The target is a putative lumazine-binding protein.

Target sequence: MNEIQTIATAINGYFDLMYEADDSRFPDVFHEASLIHGLREGKLTAWSASEFRDVMRNRPSPASLKSPRDQEILSIEHTLPDLASAKVRVRIGQIGFLDHLTYHRVDGKWLVTSKAFHVAQIFPTGS

Starting nanobody, numbered sequentially along the chain: QVQLVESGGGLVQPGRSLRLSCAASGYSVSELNMAWYRQAPGKQRELVASILSDGDTKYADSVKGRFTISRDNGKNTVYLQMNSLKPEDTAVYYCNVLYSLYWGQGTQVTVSS

The two are predicted to dock like this:
Amino acid sequence: MNEIQTIATAINGYFDLMYEADDSRFPDVFHEASLIHGLREGKLTAWSASEFRDVMRNRPSPASLKSPRDQEILSIEHTLPDLASAKVRVRIGQIGFLDHLTYHRVDGKWLVTSKAFHVAQIFPTGS
Amino acid sequence: QVQLVESGGGLVQPGRSLRLSCAASGYSVSELNMAWYRQAPGKQRELVASILSDGDTKYADSVKGRFTISRDNGKNTVYLQMNSLKPEDTAVYYCNVLYSLYWGQGTQVTVSS
Repeated sequence: MNEIQTIATAINGYFDLMYEADDSRFPDVFHEASLIHGLREGKLTAWSASEFRDVMRNRPSPASLKSPRDQEILSIEHTLPDLASAKVRVRIGQIGFLDHLTYHRVDGKWLVTSKAFHVAQIFPTGS
Repeated sequence: QVQLVESGGGLVQPGRSLRLSCAASGYSVSELNMAWYRQAPGKQRELVASILSDGDTKYADSVKGRFTISRDNGKNTVYLQMNSLKPEDTAVYYCNVLYSLYWGQGTQVTVSS
């Protein structure tokens, strides 16, 4: 068993959190010190882990709306025993995000410590 | 890319009404799950109302019965009709596609005597 498969399991937990938005699982996926950024038209959105957690709490989950589920791990790079990065695509409702995730292994757990996101695609409903 | 422009905010007295507009381009509003959010000073942004592409609507408890979300597909516009306004409705209101993490300028609504 290599660490790439262990990191991929952690990324699948990230996908589950994005889809189900189970608040009790947030600390299993994100370290409390993590930072979340996205750039659009020269403006940087910047959130702490707690602010992003609040964003998720204050909206219905994709699962509750029976949204299509579509996600993909594009790459994983494991360079040091406790450091990894991943590039993923994740559909949240009608929004397709491209995420760059930094992982650290903290107390034996692979946790997101940085997320950079960008909208890559919109999925309109057929008319 | 979808472009959204909010308008219709202003200063009003308690008990009055306002209608907010969200003009969209790039996609038809009939194809998107759309939402209005608001953020008061020092508070978290909250979901106020949503209208799904199938027409289903949902409302925050604090506005239910007073606010109505609707859309006009011909004008590619989503509306928030706000009746019986209260001082606690004072906020910047934002229109967005549901789950978008990018926010526009919003439109200010101020309810005070």

All structures and binding outcomes here are computed predictions, not measurements.

The first candidate is L32R/N33R, in the binder's CDR1. Leu32 rests on target Pro124, while Asn33 lies against target Gln94 and shares a backbone hydrogen bond with it. The pair is predicted to make the binder far less potent at binding than the starting design. No reliable pose emerges. Two long cationic side chains may be too much for this surface, though their effects cannot be separated.

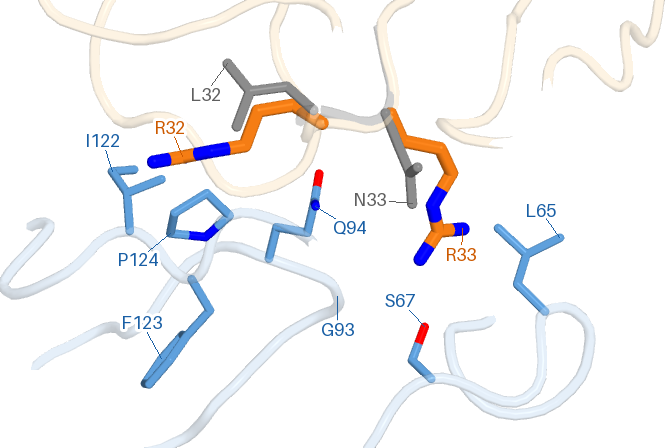
L32R/N33R laid onto the earlier pose near target Gln94 and Pro124, with old side chains gray, new ones orange and target residues blue. Only one of the repeated predictions is pictured each time, with dashes for its possible hydrogen bonds; only those that persist from model to model count as bonds in the text.

Y102R replaces a CDR3 tyrosine that touches target Leu39, Arg40, Phe117 and Val119 and hydrogen-bonds to the Val119 backbone. All told, the variant is predicted to bind more weakly. Its placement is uncertain, but a positive charge beside target Arg40 is a plausible liability.

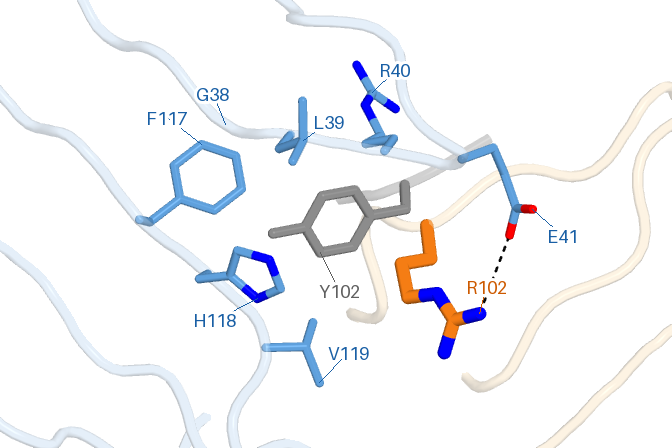
Y102R among target Leu39, Arg40, Phe117 and Val119.

S100K changes a CDR3 serine that only grazes target Ile95. By prediction, it probably impairs binding severely. The complex has no dependable pose. Target Arg40 lies along this stretch of the loop, so the lysine's charge may be unwelcome.

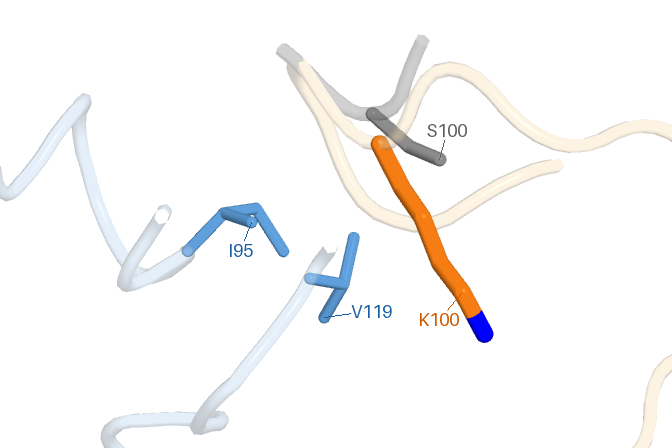
S100K beside target Ile95 and Val119.

Y27D alters a CDR1 ring that lies on target Ile122 and Pro124. The edit is expected to leave binding far weaker than in the running best. The binder cannot be placed with confidence, perhaps because a short carboxylate is poor cover for two nonpolar side chains.

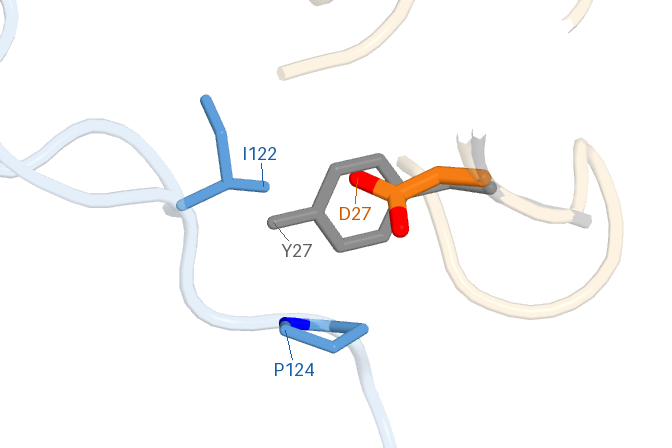
Y27D laid onto the earlier pose, with target Ile122 and Pro124.

Y102A removes the ring that contacts target Leu39, Arg40, Phe117 and Val119. Overall, the variant is predicted to bind about the same, and the starting design stays the running best. Ala102 touches target Arg40 and makes a backbone hydrogen bond with it. Binder Ser100 settles onto target Ile95, while binder Leu47 and Ser53 lose their packing. The new contacts may offset the losses, and the ring appears more dispensable than its footprint suggests.

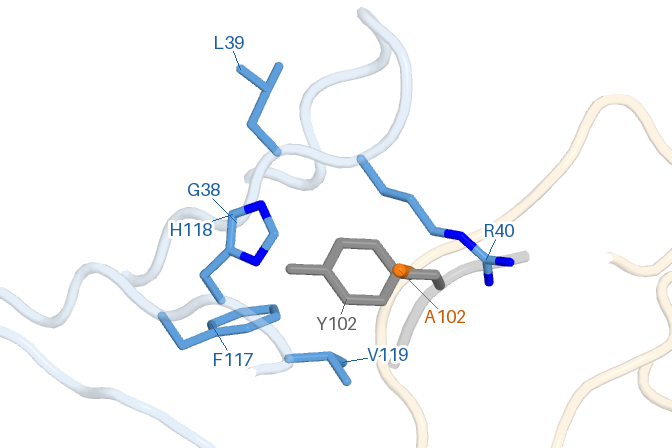
Y102A with target Leu39, Arg40, Phe117 and Val119.

N33Q adds one methylene to the amide side chain lying against target Gln94. It probably impairs binding greatly, according to the prediction. No trustworthy pose remains. Since the functional group is unchanged, the likely difficulty is the extra length.

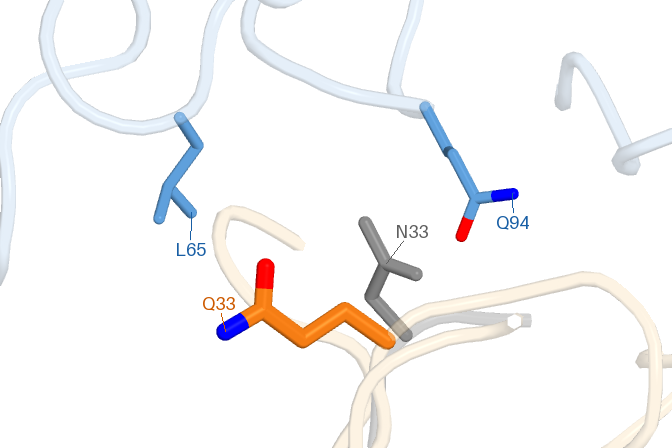
N33Q laid onto the earlier pose, near target Leu65 and Gln94.

S53K replaces a CDR2 serine that touches and hydrogen-bonds to target Thr125. Relative to the running best, the binder is predicted to be far less potent at binding. Its pose is unresolved, and I suspect that lysine is too long for a close contact suited to a small hydroxyl.

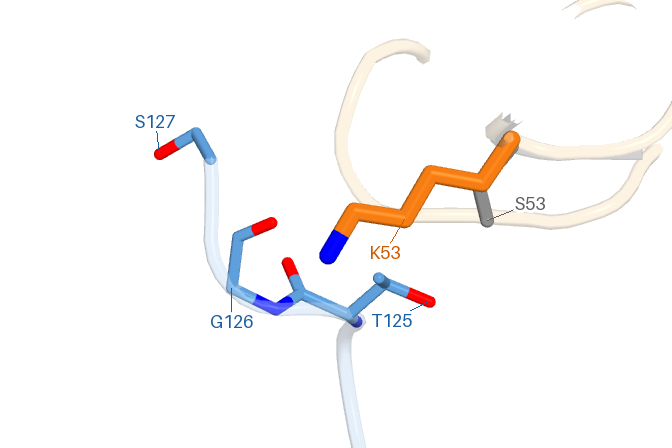
S53K laid onto the earlier pose, beside target Thr125, Gly126 and Ser127.

E31Y/Y102L edits two loops. Glu31 rests on target Pro124 and makes backbone hydrogen bonds with Gln94 and Thr125, while Tyr102 contacts the target patch around Arg40 and Phe117. On balance, the variant is predicted to bind more weakly. Tyr31 preserves the glutamate's contacts, but Leu102 keeps only target Arg40. Binder Ser53 and Tyr99 also shed some packing, while binder Leu47 gains target Arg59. Alanine was tolerated at 102, so loss of the ring is an incomplete explanation, and either edit could be responsible.

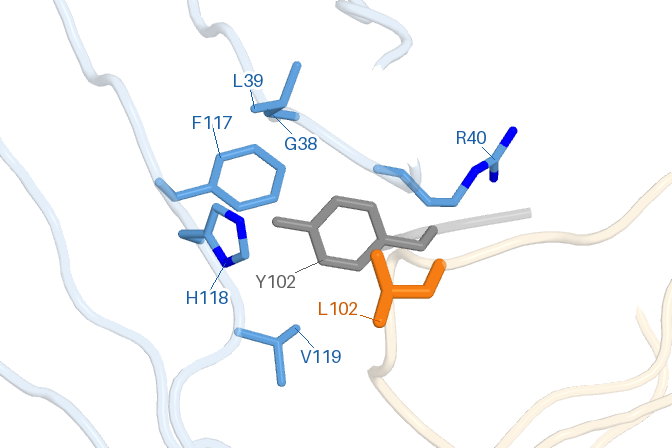
Y102L with target Leu39, Arg40, Phe117 and Val119.

N33D/S53T changes the asparagine against target Gln94 and the serine bonded to target Thr125. The pair probably improves binding in the prediction, and both edits enter the running best. Asp33 keeps the backbone hydrogen bond with target Gln94 but not the packing, and Thr53 retains both interactions with target Thr125. Elsewhere, binder Gln3 gains a hydrogen bond to target Glu41, and binder Leu98 meets target Pro60. These compact replacements may let the binder seat better, though neither can be credited alone.

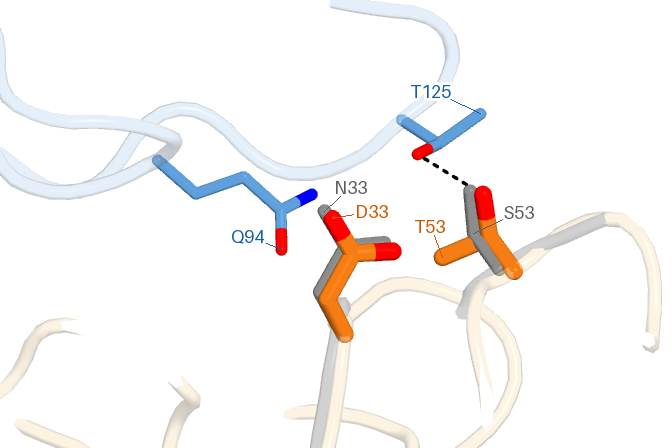
N33D/S53T beside target Gln94 and Thr125.

On that background, S100L replaces the serine that skims target Ile95. The edit is predicted to make the binder more potent at binding, and it is carried forward. Leu100 lies against target Ile95 and Val119, and binder Val2 reaches target Ile122. Covering this nonpolar surface apparently outweighs the loss of some packing by binder Val97 and Tyr99 and of a backbone hydrogen bond between binder Arg45 and target Asn58.

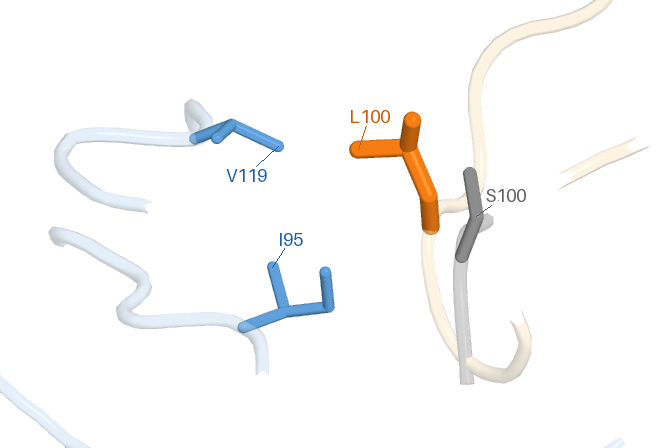
S100L with target Ile95 and Val119.

E31V/Y102I introduces two beta-branched residues. Glu31 lies along target Gln94, Pro124 and Thr125, and Tyr102 sits in its usual patch, now hydrogen-bonded to the target Leu39 backbone. All told, the variant is predicted to bind far more weakly. There is no reliable pose to inspect. Branching could disturb the backbone bonds at binder position 31, but the isoleucine may contribute too.

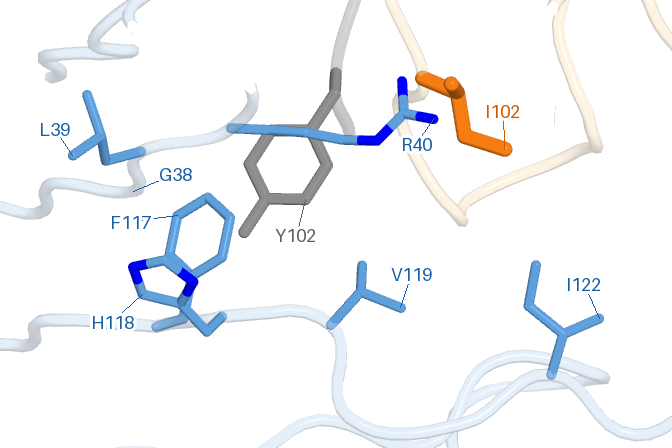
Y102I laid onto the earlier pose, near target Leu39, Arg40, Phe117 and Val119.

T53I replaces the threonine that touches and hydrogen-bonds to target Thr125. The prediction is that it probably impairs binding. Ile53 still touches that residue but loses the bond. A larger, wholly nonpolar group seems a poorer partner here than a small hydroxyl-bearing one.

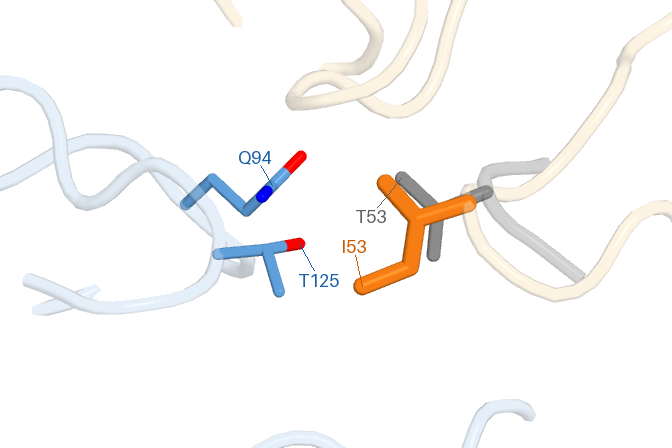
T53I beside target Gln94 and Thr125.

E31K reverses the charge of the residue that rests on target Pro124 and makes backbone bonds with Gln94 and Thr125. It is expected to render the binder far less potent at binding than the running best. The binder adopts a different pose, with Lys31 against target Asn58. Although the old bonds used the backbone, the side chain's charge may help decide where the loop settles.

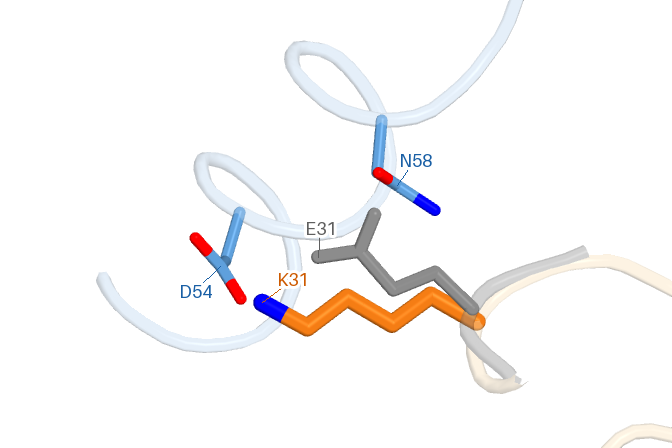
E31K with the old binder laid onto the new pose, near target Asp54 and Asn58.

L98I moves the branch point of a CDR3 leucine that only brushes target Pro60, Leu65 and Ile95. Overall, the variant is computed to bind more weakly. Ile98 retains just a glancing contact with target Ile95. Such faint contacts explain little, and the effect may lie in the shape of the loop.

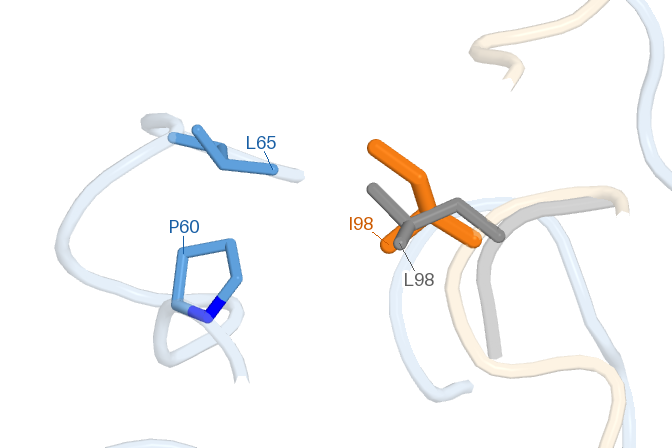
L98I near target Pro60 and Leu65.

L98K puts a charge in place of the same leucine, at the edge of target Pro60, Leu65 and Ile95. By prediction, it probably impairs binding severely. No convincing pose is found. Lysine may suit these nonpolar surroundings poorly or fail to support the loop as leucine does.

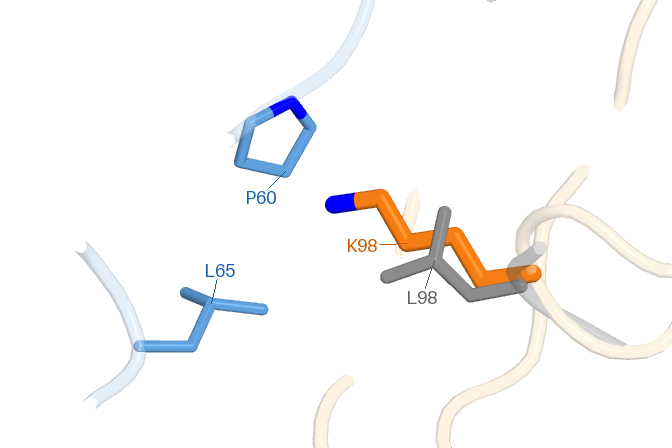
L98K laid onto the earlier pose, near target Pro60 and Leu65.

L100D exchanges the leucine lying on target Ile95 and Val119 for a short acid. The edit is predicted to make the binder more potent at binding, and Asp100 joins Asp33 and Thr53 in the running best. It gives up the nonpolar contacts and forms a salt bridge with target Arg40. Binder Arg45 regains its backbone bond with target Asn58 and binder Tyr99 its packing against target Ser61, while binder Val2 leaves target Ile122. Charge pairing seems worth more here than nonpolar cover, which would also account for lysine's poor showing at this position.

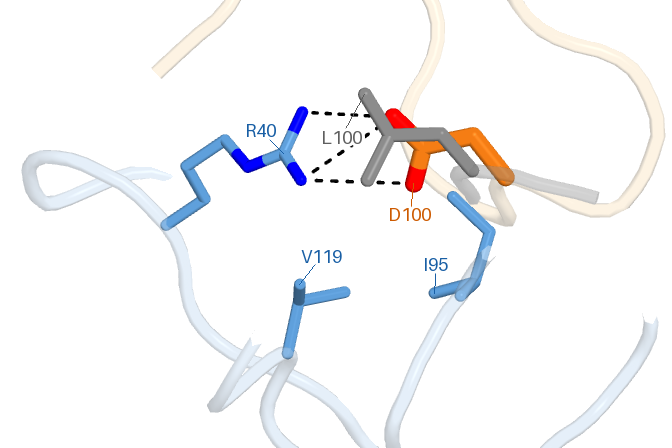
L100D with target Arg40, Ile95 and Val119.

Y102R is now made alongside Asp100. Here Tyr102 touches target Gly38, Leu39, Arg40, Phe117 and Val119 and bonds to the backbones of Leu39 and Phe117. On balance, the variant is predicted to bind more weakly. Arg102 touches the same residues but loses the bond to target Phe117. Binder Arg45 gains target Trp47 and a salt bridge with target Glu51, while binder Gln44 and Arg45 lose their bonds to target Asn58. As before, a cation beside target Arg40 may be the cost.

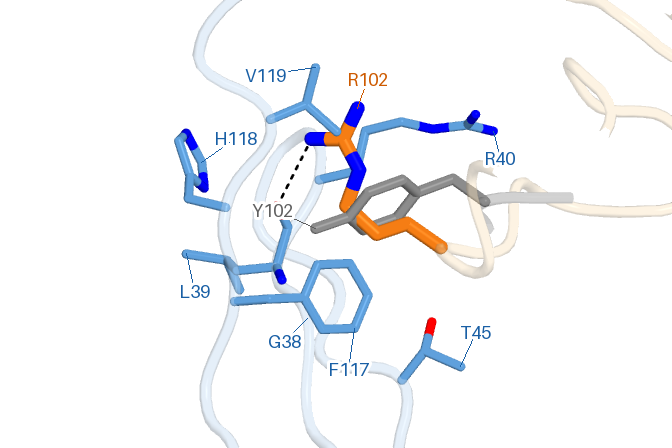
Y102R among target Gly38, Leu39, Arg40, Phe117 and Val119.

T53N/L98I changes the threonine that now simply rests against target Thr125 and the leucine that grazes target Leu65 and Ile95. The pair probably impairs binding greatly, according to the prediction. Yet Asn53 hydrogen-bonds to target Thr125, and Ile98 presses on target Leu65. Other contacts come and go, with binder Leu32 leaving target Pro124, but they do not readily explain so large a drop. L98I was unfavorable alone and may bear part of the cost.

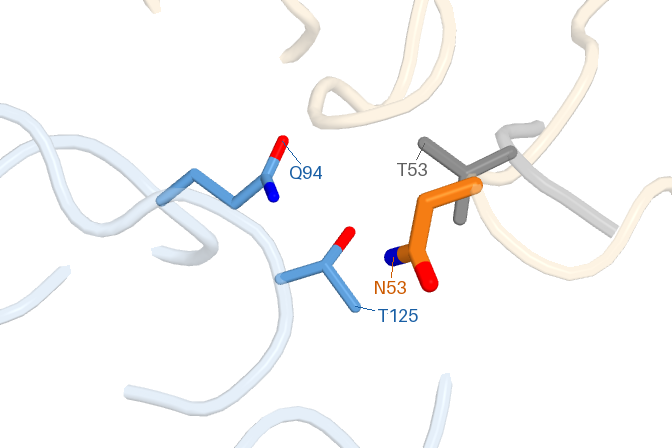
T53N beside target Gln94 and Thr125.

Y99P replaces a CDR3 tyrosine nestled among target Arg59, Pro60, Ser61, Pro62, Leu65, Ile92 and Gly93, with hydrogen bonds to the Pro60 and Ser61 backbones. The edit is expected to leave the binder far less potent at binding than the running best. The pose shifts, and Pro99 touches target Arg59, Ile92 and Ile95 without those bonds. Binder Leu101 loses target Trp47 and Phe117. New polar contacts, including a salt bridge from binder Asp56 to target Lys66, apparently cannot make up for removing the ring and constraining the loop.

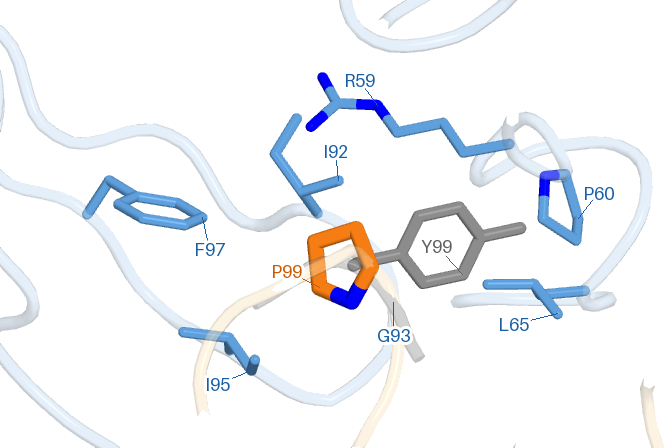
Y99P with target Arg59, Pro60, Leu65, Ile92 and Ile95.

The best design overall carries N33D/S53T/S100D and is predicted to bind far more strongly than the starting nanobody, with a confidently modelled interface.

Final sequence: QVQLVESGGGLVQPGRSLRLSCAASGYSVSELDMAWYRQAPGKQRELVASILTDGDTKYADSVKGRFTISRDNGKNTVYLQMNSLKPEDTAVYYCNVLYDLYWGQGTQVTVSS

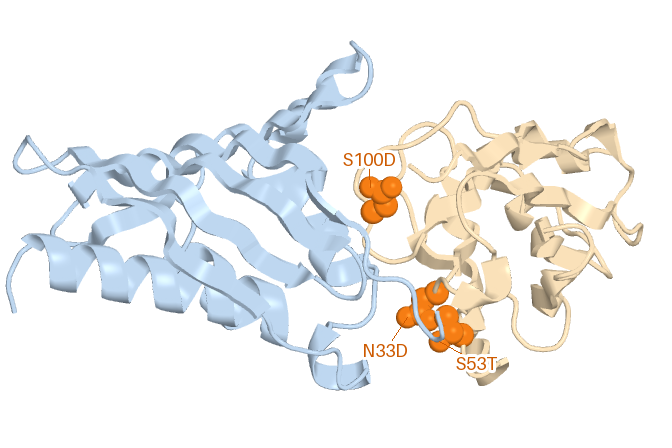
The whole final complex, with the target pale blue, the binder pale orange and the side chains that differ from the start as orange spheres.

Against this target, the predictions favor an interface built around CDR3. Binder Tyr99 supplies a ring and hydrogen bonds to the target segment around Pro60, and binder Leu101 covers target Trp47, Phe97 and Phe117, though it was never edited. Binder position 100 does best with an aspartate paired to target Arg40, with leucine next, and position 98 prefers leucine despite its light contact. Tyr102 spreads widely over the target, yet alanine served about as well in the starting design.

In the other loops, the predictions favor keeping binder Tyr27 over target Ile122 and Pro124, with binder Glu31 and Leu32 also against that proline. Compact polar residues suit binder positions 33 and 53, facing target Gln94 and Thr125, and Asp33 with Thr53 is the best pairing tried. They argue against a longer side chain at 33, a bulky one at 53, an acid at 27 and proline at 99. Above all, they disfavor added positive charge in these loops: every candidate that introduced lysine or arginine is predicted to bind more weakly.